# Minibinder design against a Bacillales HAD hydrolase

The target was HAD hydrolase, family IA, variant 1, from Bacillales.

Target sequence: MYKAFIFDIDGTMLDNEGAVLHSLQALLAEKGIEVEQDDLRFALGIPGDKALAKFPIEDRERALDEWIEKELAFMEEITVFPMIEETLRELPLCGVVSSKNQFEMEHGFYPFGLAKYFDGIVCASDTELHKPNPDPLLKCMELLQVSPEETVYIGDSIYDMQCAHAAGADFALASWGARDHTPFKEAEIILKKPTDLLEYR

Starting binder, 78 residues: MKTKEQIQEQAADTFQYFISNGYGSGSPKLADPLFELLEEEGELLATPYPKGSEEYDIFMETFLAELEEKKEKYEASQ

Co-folded model of the target and the binder:
């Protein structure tokens, strides 16, 4: 039983993989670089400037700004995963820990209208150290006034699991957002759907 | 306390996470840059163990061996 339920955003609450890959492919195509979307998946888990550094792009800072604008053009492809809002309504205490920076939060999270369900929101701009370091999750637990033993972190990446365990919290895999569950043998919970969390209140 | 075999399995599972997310796959034009990125990200982010511990050494030796095998299979398929 947990007191606090803390969520990642991308791949956990928001189904946004397609928009990210589509926008990056479109950006690269405009620059004469033809790459299949499957070959761009590495970009889903790293900073955008590192991803762009793997291509022969003359002005990467400008290209990053252009990519962000293309993501906005594909925002209609982003949806809230089924049953997420239903689940949030029924949980006692919810928080967010995300690798999005403040700009990405304003444009890629807050417009979806879920913020009202959370009593603590921590993004990459709020801490010096980021996932898989425990710092952002520890900060969120401080905002919610809970201990690690009372807390479960819900995410879809290995960085999320490492962050949770480094903070002394349990990790629940949002399997609807993970392509391969094999790396998550150490997760305390494997969720098949968001409403499964209601059994852990 | 994990055994050596448990740590090796954990490292292989972590490597599988990166492969499932597109690292080290795909186009010949991208393979070398992606392998380099995986080496950098794997060393920095993949291990749950502190640098200098025996567990870290076992984990990273296994992870990098998986990566080298993947690179060899890729090169052999060209």
């Amino acid at each position: 039983m947990y007191k606090a339920f803390i969520f990642d955003i991308d791949g956990t609450m928001l189904d946004n993989e397609g928009a990210v890959l589509h926008s990056l492919q479109a950006l690269l195509a405009e620059k004469g670089i033809e790459v299949e979307q499957d070959d761009l998946r590495f970009a889903l888990g790293i900073p955008g400037d590192k991803a762009l550094a793997k291509f022969p792009i003359e002005d990467r800072e400008r290209a990053l700004d252009e990519w962000i604008e293309k993501e906005l053009a594909f925002m209609e492809e982003i949806t809230v995963f089924p049953m997420i809002e239903e689940t949030l309504r029924e949980l006692p205490l919810c928080g967010v820990v995300s690798s999005k920076n403040q700009f990405e939060m304003e444009h890629g999270f807050y417009p979806f209208g879920l913020a009202k369900y959370f009593d603590g929101i921590v993004c990459a701009s709020d801490t010096e150290l980021h996932k898989p370091n425990p710092d952002p999750l520890l900060k969120c637990m401080e905002l919610l006034q809970v201990s690690p033993e009372e807390t479960v972190y819900i995410g879809d990446s290995i960085y999320d699991m490492q962050c949770a365990h480094a903070a002394g919290a349990d990790f629940a895999l949002a399997s609807w957002g993970a392509r391969d569950h094999t790396p998550f043998k150490e997760a305390e919970i494997i969720l098949k759907k968001p409403t499964d969390l209601l059994e852990y209140r | 306390m994990k055994t050596k075999e448990q740590i090796q399995e954990q490292a292989a599972d972590t490597f599988q996470y990166f492969i499932s997310n597109g690292y080290g796959s795909g186009s010949p034009k991208l393979a070398d840059p992606l392998f380099e990125l995986l080496e950098e990200e794997g060393e920095l982010l993949a291990t749950p163990y502190p640098k200098g511990s025996e567990e870290y050494d076992i984990f990273m030796e296994t992870f990098l061996a998986e990566l080298e095998e993947k690179k060899e299979k890729y090169e052999a398929s060209q």

Every structure and outcome below, including anything said about binding, was computed rather than measured.

1. The binder edits G26P, L34Y, L45S and Y56H had a negative predicted effect against the reference (the best design so far, here the start). They stiffened the loop after helix 1, replaced two leucines in helix 2 and changed an aromatic ring in helix 3. Neither design had a reliable placement on the target, so contacts could not explain the difference. The start remained the reference.

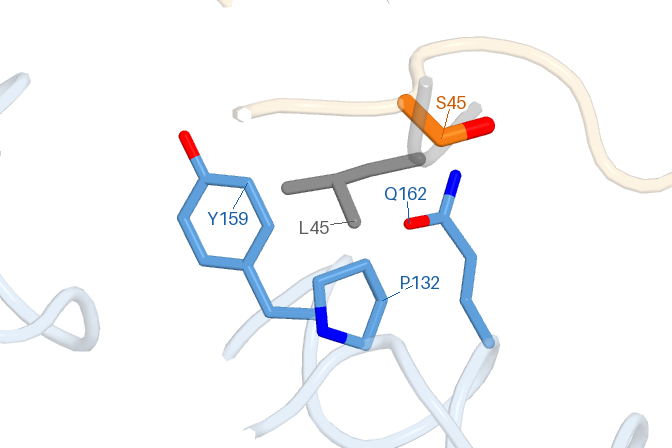
Binder edit L45S near target P132, Y159 and Q162, with the old side chain in gray, the new one in orange and target residues in blue. In every panel, a dashed line is a polar contact in that particular model; some don't hold up in repeat predictions, and the text doesn't count them.

2. For S20E, Y23F and L45F, the predicted effect was negative. The edits added a charge to helix 1, removed a hydroxyl from the following loop and put an aromatic ring in helix 2. The binding mode stayed uncertain, and none was kept.

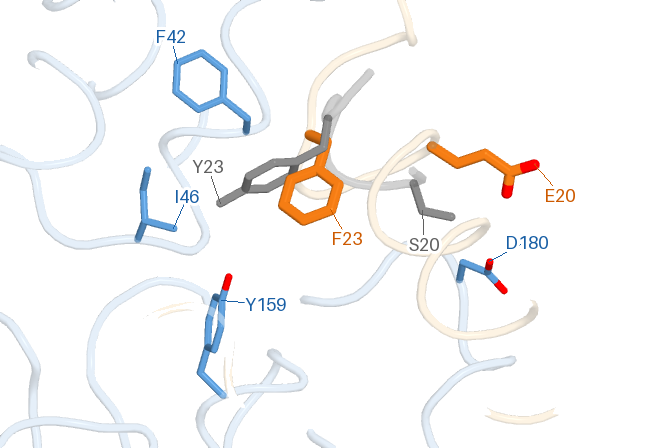
S20E and Y23F with target F42, I46, Y159 and D180.

3. E9V and D13Y together had a negative predicted effect. Two acidic side chains a turn apart in helix 1 gave way to more hydrophobic ones, but the added nonpolar surface produced no well-defined complex. The reference was unchanged.

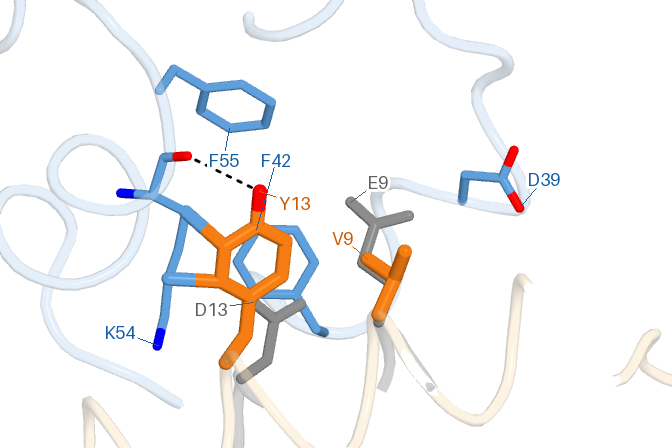
D13Y and E9V near target D39, F42, K54 and F55, with the old binder overlaid on the new pose.

4. The next variant combined Q10Y, Y17M, N21E and L45D, and its predicted effect was negative. It moved an aromatic ring toward the beginning of helix 1 and added an acid to each of the first two helices. With no trustworthy pose to interpret, the cause was unclear, and the set was dropped.

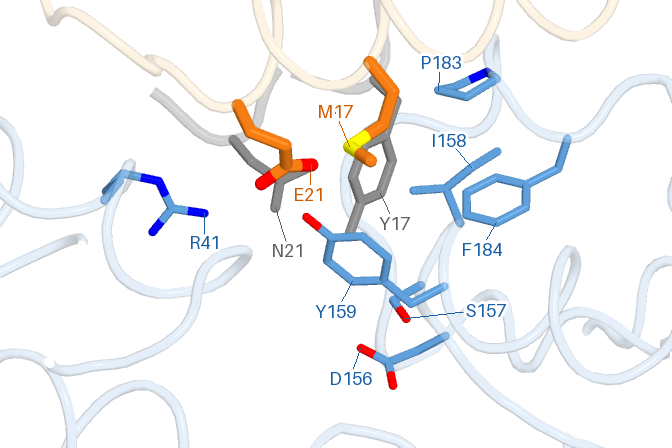
Y17M and N21E with target residues including R41, I158, Y159 and F184.

5. K2H with Q16K gave a negative predicted effect. The pair removed a lysine from the binder's N-terminal segment and introduced one in helix 1. The binder still had no settled position on the target, and both edits were discarded.

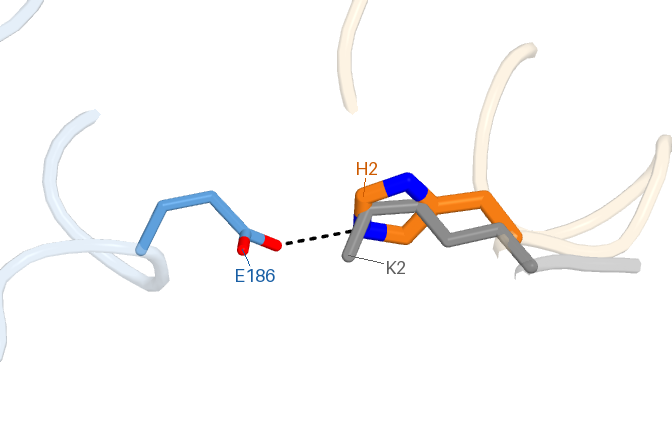
K2H beside target E186.

6. The predicted effect of D13E, T14S, G22S and T47V was negative. These were modest changes: a longer acid and a smaller hydroxyl side chain in helix 1, a less flexible loop residue, and a methyl in place of a hydroxyl in helix 2. No dependable contacts emerged, and the start was retained.

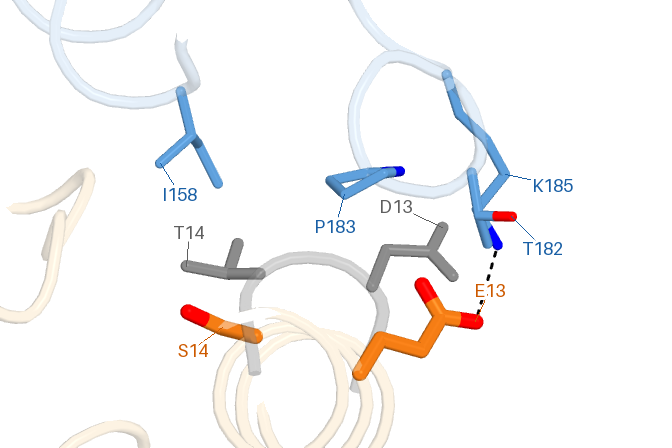
D13E and T14S with target I158, T182, P183 and K185.

7. G26Y, L34W and A46H came out negative in predicted effect. Each introduced a bulky ring, one in the loop and two in helix 2. The extra bulk did not settle the binder onto the target, and the edits were not carried forward.

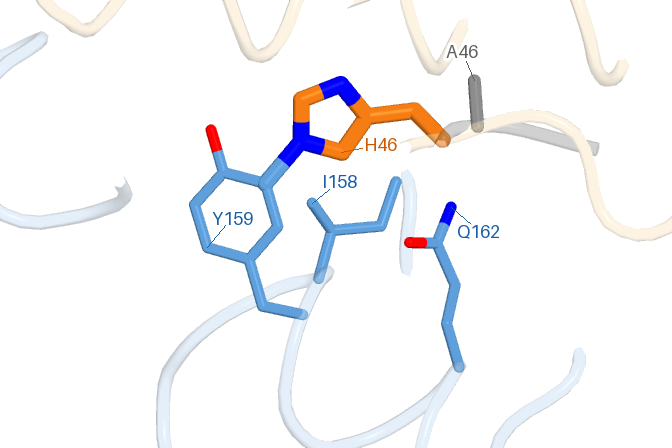
A46H with target I158, Y159 and Q162.

8. With D13A and E41K, the predicted effect was negative. Removing an acid from helix 1 and reversing a charge in helix 2 made the binder less acidic, but the pose was too uncertain to tie the result to any charge pair. The reference stood.

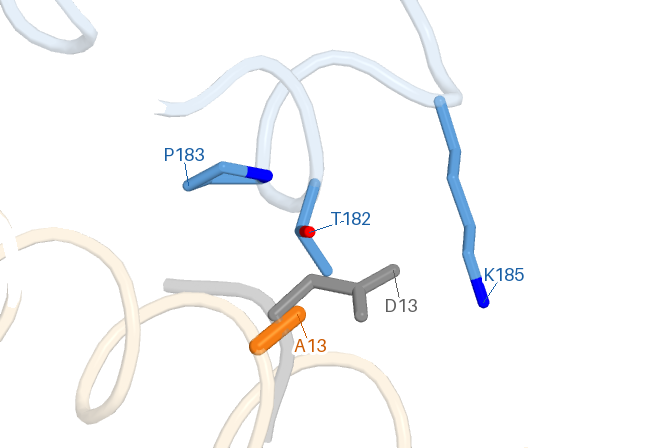
D13A with target T182, P183 and K185.

9. S27N, P33E and T47Q had a negative predicted effect. They placed amides in the loop and helix 2 and exchanged a proline early in that helix for an acid. The model again offered no reliable interface to explain the result, and all three were dropped.

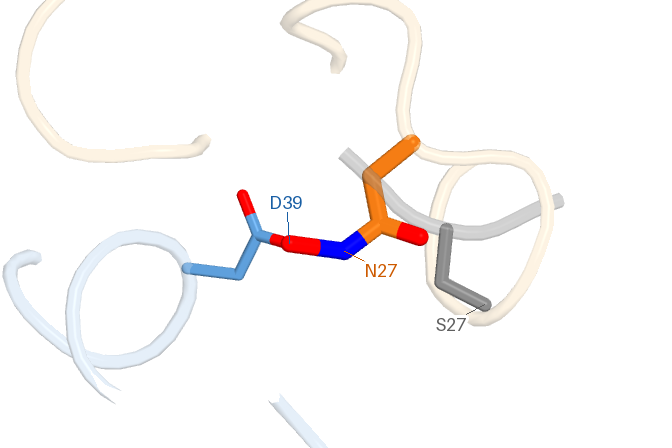
S27N beside target D39.

10. S25E and P28S, both in the loop between helices 1 and 2, had a positive predicted effect. The binder now took a credible pose, although its E25 had no consistent partner and its S28 only grazed target D39. Replacing proline may have freed the loop to adopt a more suitable shape, but the two edits were not separated, and their own contacts explained little. This variant became the reference.

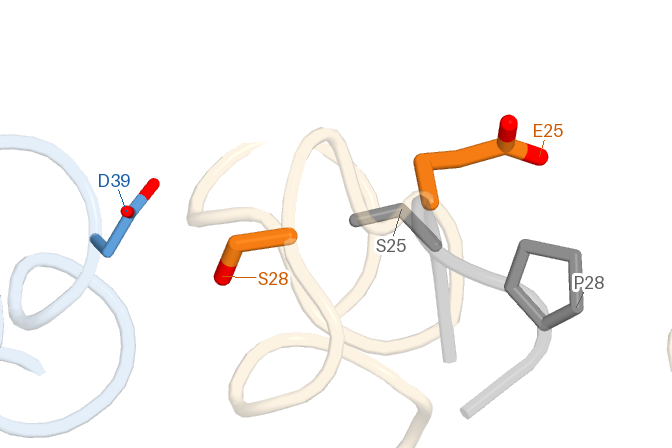
P28S and S25E near target D39, with the old binder overlaid on the new pose.

11. For Q10F, Y23L and P48T, the predicted effect was positive. In helix 1, binder Q10 had only brushed target Q162, whereas F10 packed against target I158, M161 and Q162. In helix 2, T48 kept the proline's contact with target P132 and added packing and a hydrogen bond to target Q162. Loop residue L23 still lay against target F42 but lost the tyrosine's hydrogen bond to that residue's backbone and its contact with target I46. The pose shifted, bringing binder K2, D13 and E41 against target E186, T182 and I46, respectively, while binder T14, Q16 and Y17 each lost a contact. Better coverage around target Q162 plausibly outweighed the losses. All three edits entered the reference.

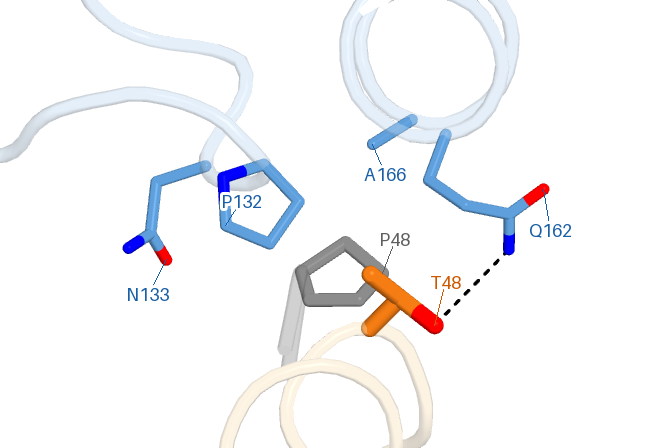
P48T with target P132, N133, Q162 and A166.

12. L34I, T48A and K51E also had a positive predicted effect. In helix 2, I34 kept the leucine's contact with target K54 but lost target F42. A48 still packed against target P132 and Q162 without the threonine's hydrogen bond, suggesting that this bond was dispensable. Binder loop position 51 had no steady partner as either lysine or glutamate, and binder T14, Y17 and F18 lost packing on target I158, F184 and Y159, respectively. The contacts therefore did not account for the gain. The variant became the reference.

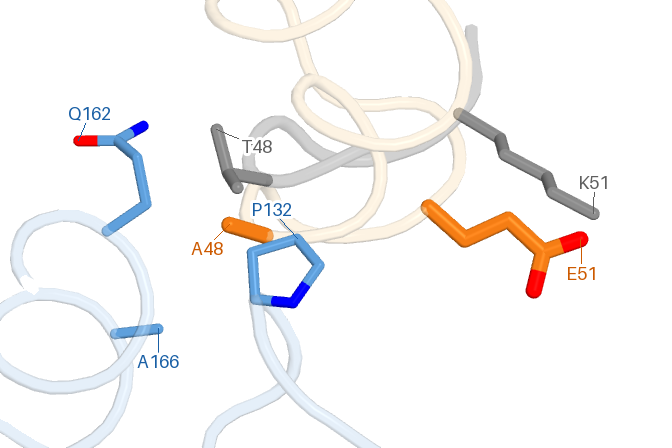
T48A and K51E with target P132, Q162 and A166.

13. The combination E9K, L30Y, L37Q and E40A had a strongly negative predicted effect. Binder E9 in helix 1 had formed a salt bridge with target K185, and K9 put a positive charge beside that lysine instead, a likely source of repulsion. In helix 2, Q37 packed on target K50 as the leucine had, while A40 lost the glutamate's faint contact with it. In the loop, where L30 had lacked a steady partner, Y30 packed on target V35 and F55 and made a backbone hydrogen bond to target K54. Binder F10, T14 and F18 also gained packing, so added contacts alone did not make a better design. The reference was kept.

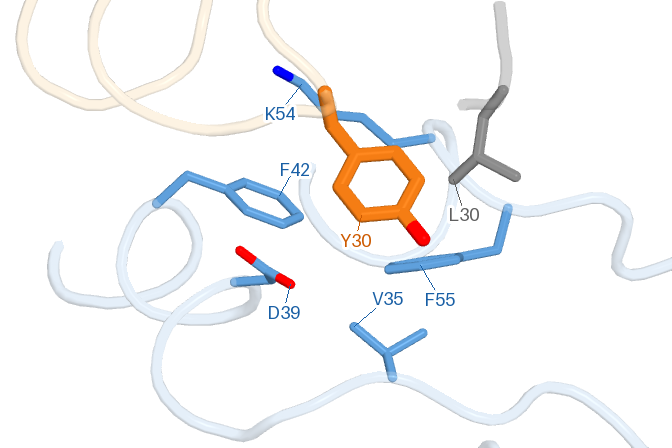
L30Y with target V35, D39, F42, K54 and F55, with the old binder overlaid on the new pose.

14. E9R, F10V and L45A produced a large negative predicted effect. In helix 1, R9 lost the salt bridge to target K185 and only skimmed target E186. Binder F10 had packed on target M161, Q162 and P183, whereas V10 made just glancing contacts. In helix 2, L45 had lain against target P132, I158, Y159 and Q162, and alanine scarcely reached that largely hydrophobic patch. Binder K2 also lost its salt bridge to target E186, although binder T14 and Y17 gained contacts. The lost packing and charge pairs probably both contributed, but no single edit could be blamed. None was kept.

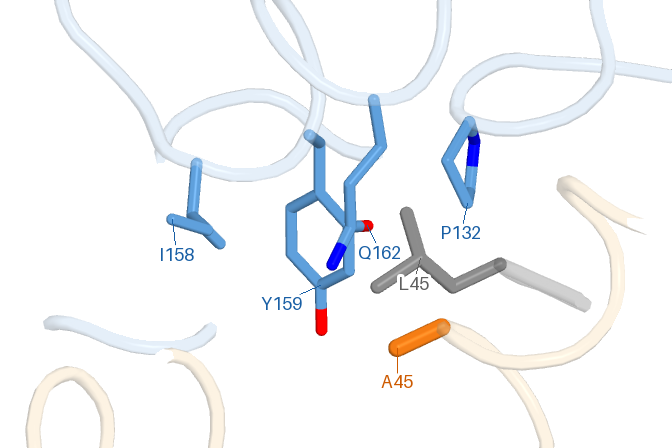
L45A with target P132, I158, Y159 and Q162.

15. The predicted effect of E9Q, F10Q, L23Y and G24L was positive. Two of these restored starting residues. In the loop, Y23 regained its hydrogen bond to the backbone of target F42 while packing on that residue, and position 24 remained without a steady partner. In helix 1, Q9 and Q10 only brushed target K185 and E186, respectively, giving up the salt bridge and the aromatic packing. The pose shifted: binder T14 met target I158, and binder Y17 left target D180 and gained target S157 and F184, while binder K2 and D13 lost some packing. This reseating of helix 1 and the restored hydrogen bond may have explained the gain. Neither E9 nor F10 was evidently essential, which pointed more toward L45A or the added positive charge as the trouble in variant 14. This variant became the reference.

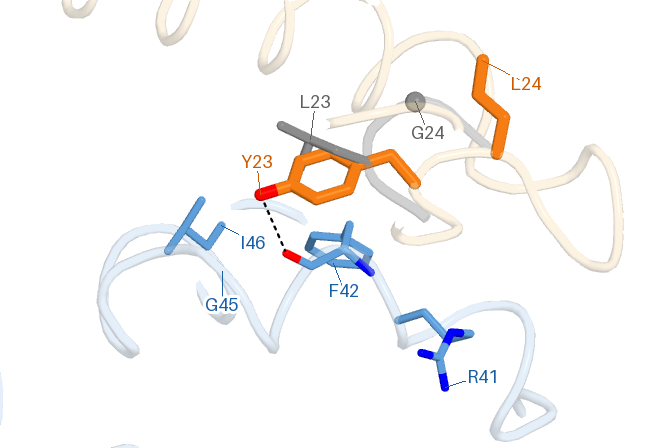
L23Y and G24L with target R41, F42, G45 and I46, with the old binder overlaid on the new pose.

16. E25Y with T47L had a negative predicted effect. By now, binder loop residue E25 formed salt bridges with target R41 and R179. Tyrosine could not supply that charge and packed against target D38 instead, and binder S27 lost its backbone hydrogen bond to target D39. Position 47 in helix 2 made only marginal contact with target Q162 before and after, so the loss of the loop's polar anchors was the likelier cause. The reference did not change.

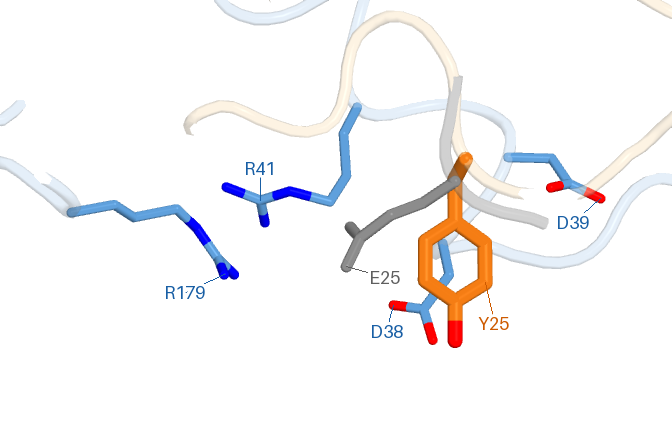
E25Y with target D38, D39, R41 and R179.

17. For Y17F and E40P, the predicted effect was strongly negative. In helix 1, F17 packed on the same target residues as the tyrosine: S157, I158, P183 and F184. In helix 2, P40 lost only a faint contact with target K54, but a proline within a helix removes a backbone hydrogen bond and may have distorted it. Elsewhere, binder Y23 lost its hydrogen bond to target F42, binder E25 its salt bridge to target R179, and binder T14 its packing on target I158, with a few new contacts in exchange. The proline was a plausible cause, though the missing hydroxyl at position 17 could not be excluded. Both edits were dropped.

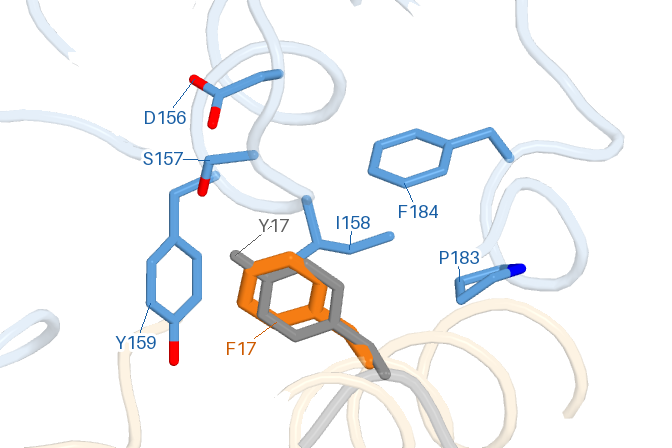
Y17F with target D156, S157, I158, Y159, P183 and F184.

The best design overall was variant 15, which had a confident modelled interface and a large positive predicted effect relative to the start. Its net edits were E9Q, G24L, S25E, P28S, L34I, P48A and K51E.

Final sequence: MKTKEQIQQQAADTFQYFISNGYLEGSSKLADPIFELLEEEGELLATAYPEGSEEYDIFMETFLAELEEKKEKYEASQ

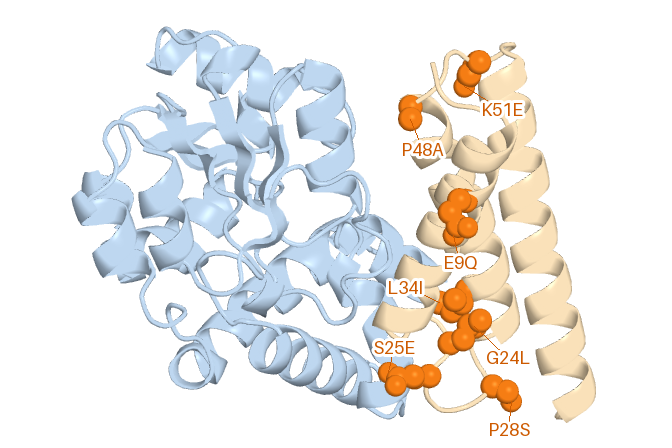
The whole final complex, with the target in pale blue, the binder in pale orange and side chains that differ from the start as orange spheres.

For this target, the predictions favored covering two largely hydrophobic patches. On the first, binder T14, Y17 and F18 presented a small side chain and two aromatic rings to target S157, I158, Y159, P183 and F184. Leucines at binder positions 44 and 45 extended the cover to target P132, and alanine sufficed at position 48 beside target Q162. On the second patch, around target F42, I46, K54 and F55, the final model used nonpolar side chains at binder positions 30, 33, 34 and 37, plus a tyrosine at 23 that could both pack and hydrogen bond to the target's backbone.

Around these patches, the predictions favored complementary charges: binder E25 with target R41 and R179, binder E41 with target K50, binder D13 with target K185, and binder K2 with target E186. Binder S20 and S27 added hydrogen bonds to target D180 and D39, and serine at binder position 28 arrived with the first credible pose. The changes to avoid were a positive charge at binder position 9, a small or polar replacement for binder L45, loss of the acid at position 25 and a proline in the middle of helix 2. Each was tested only alongside other edits, so these cautions remained inferences.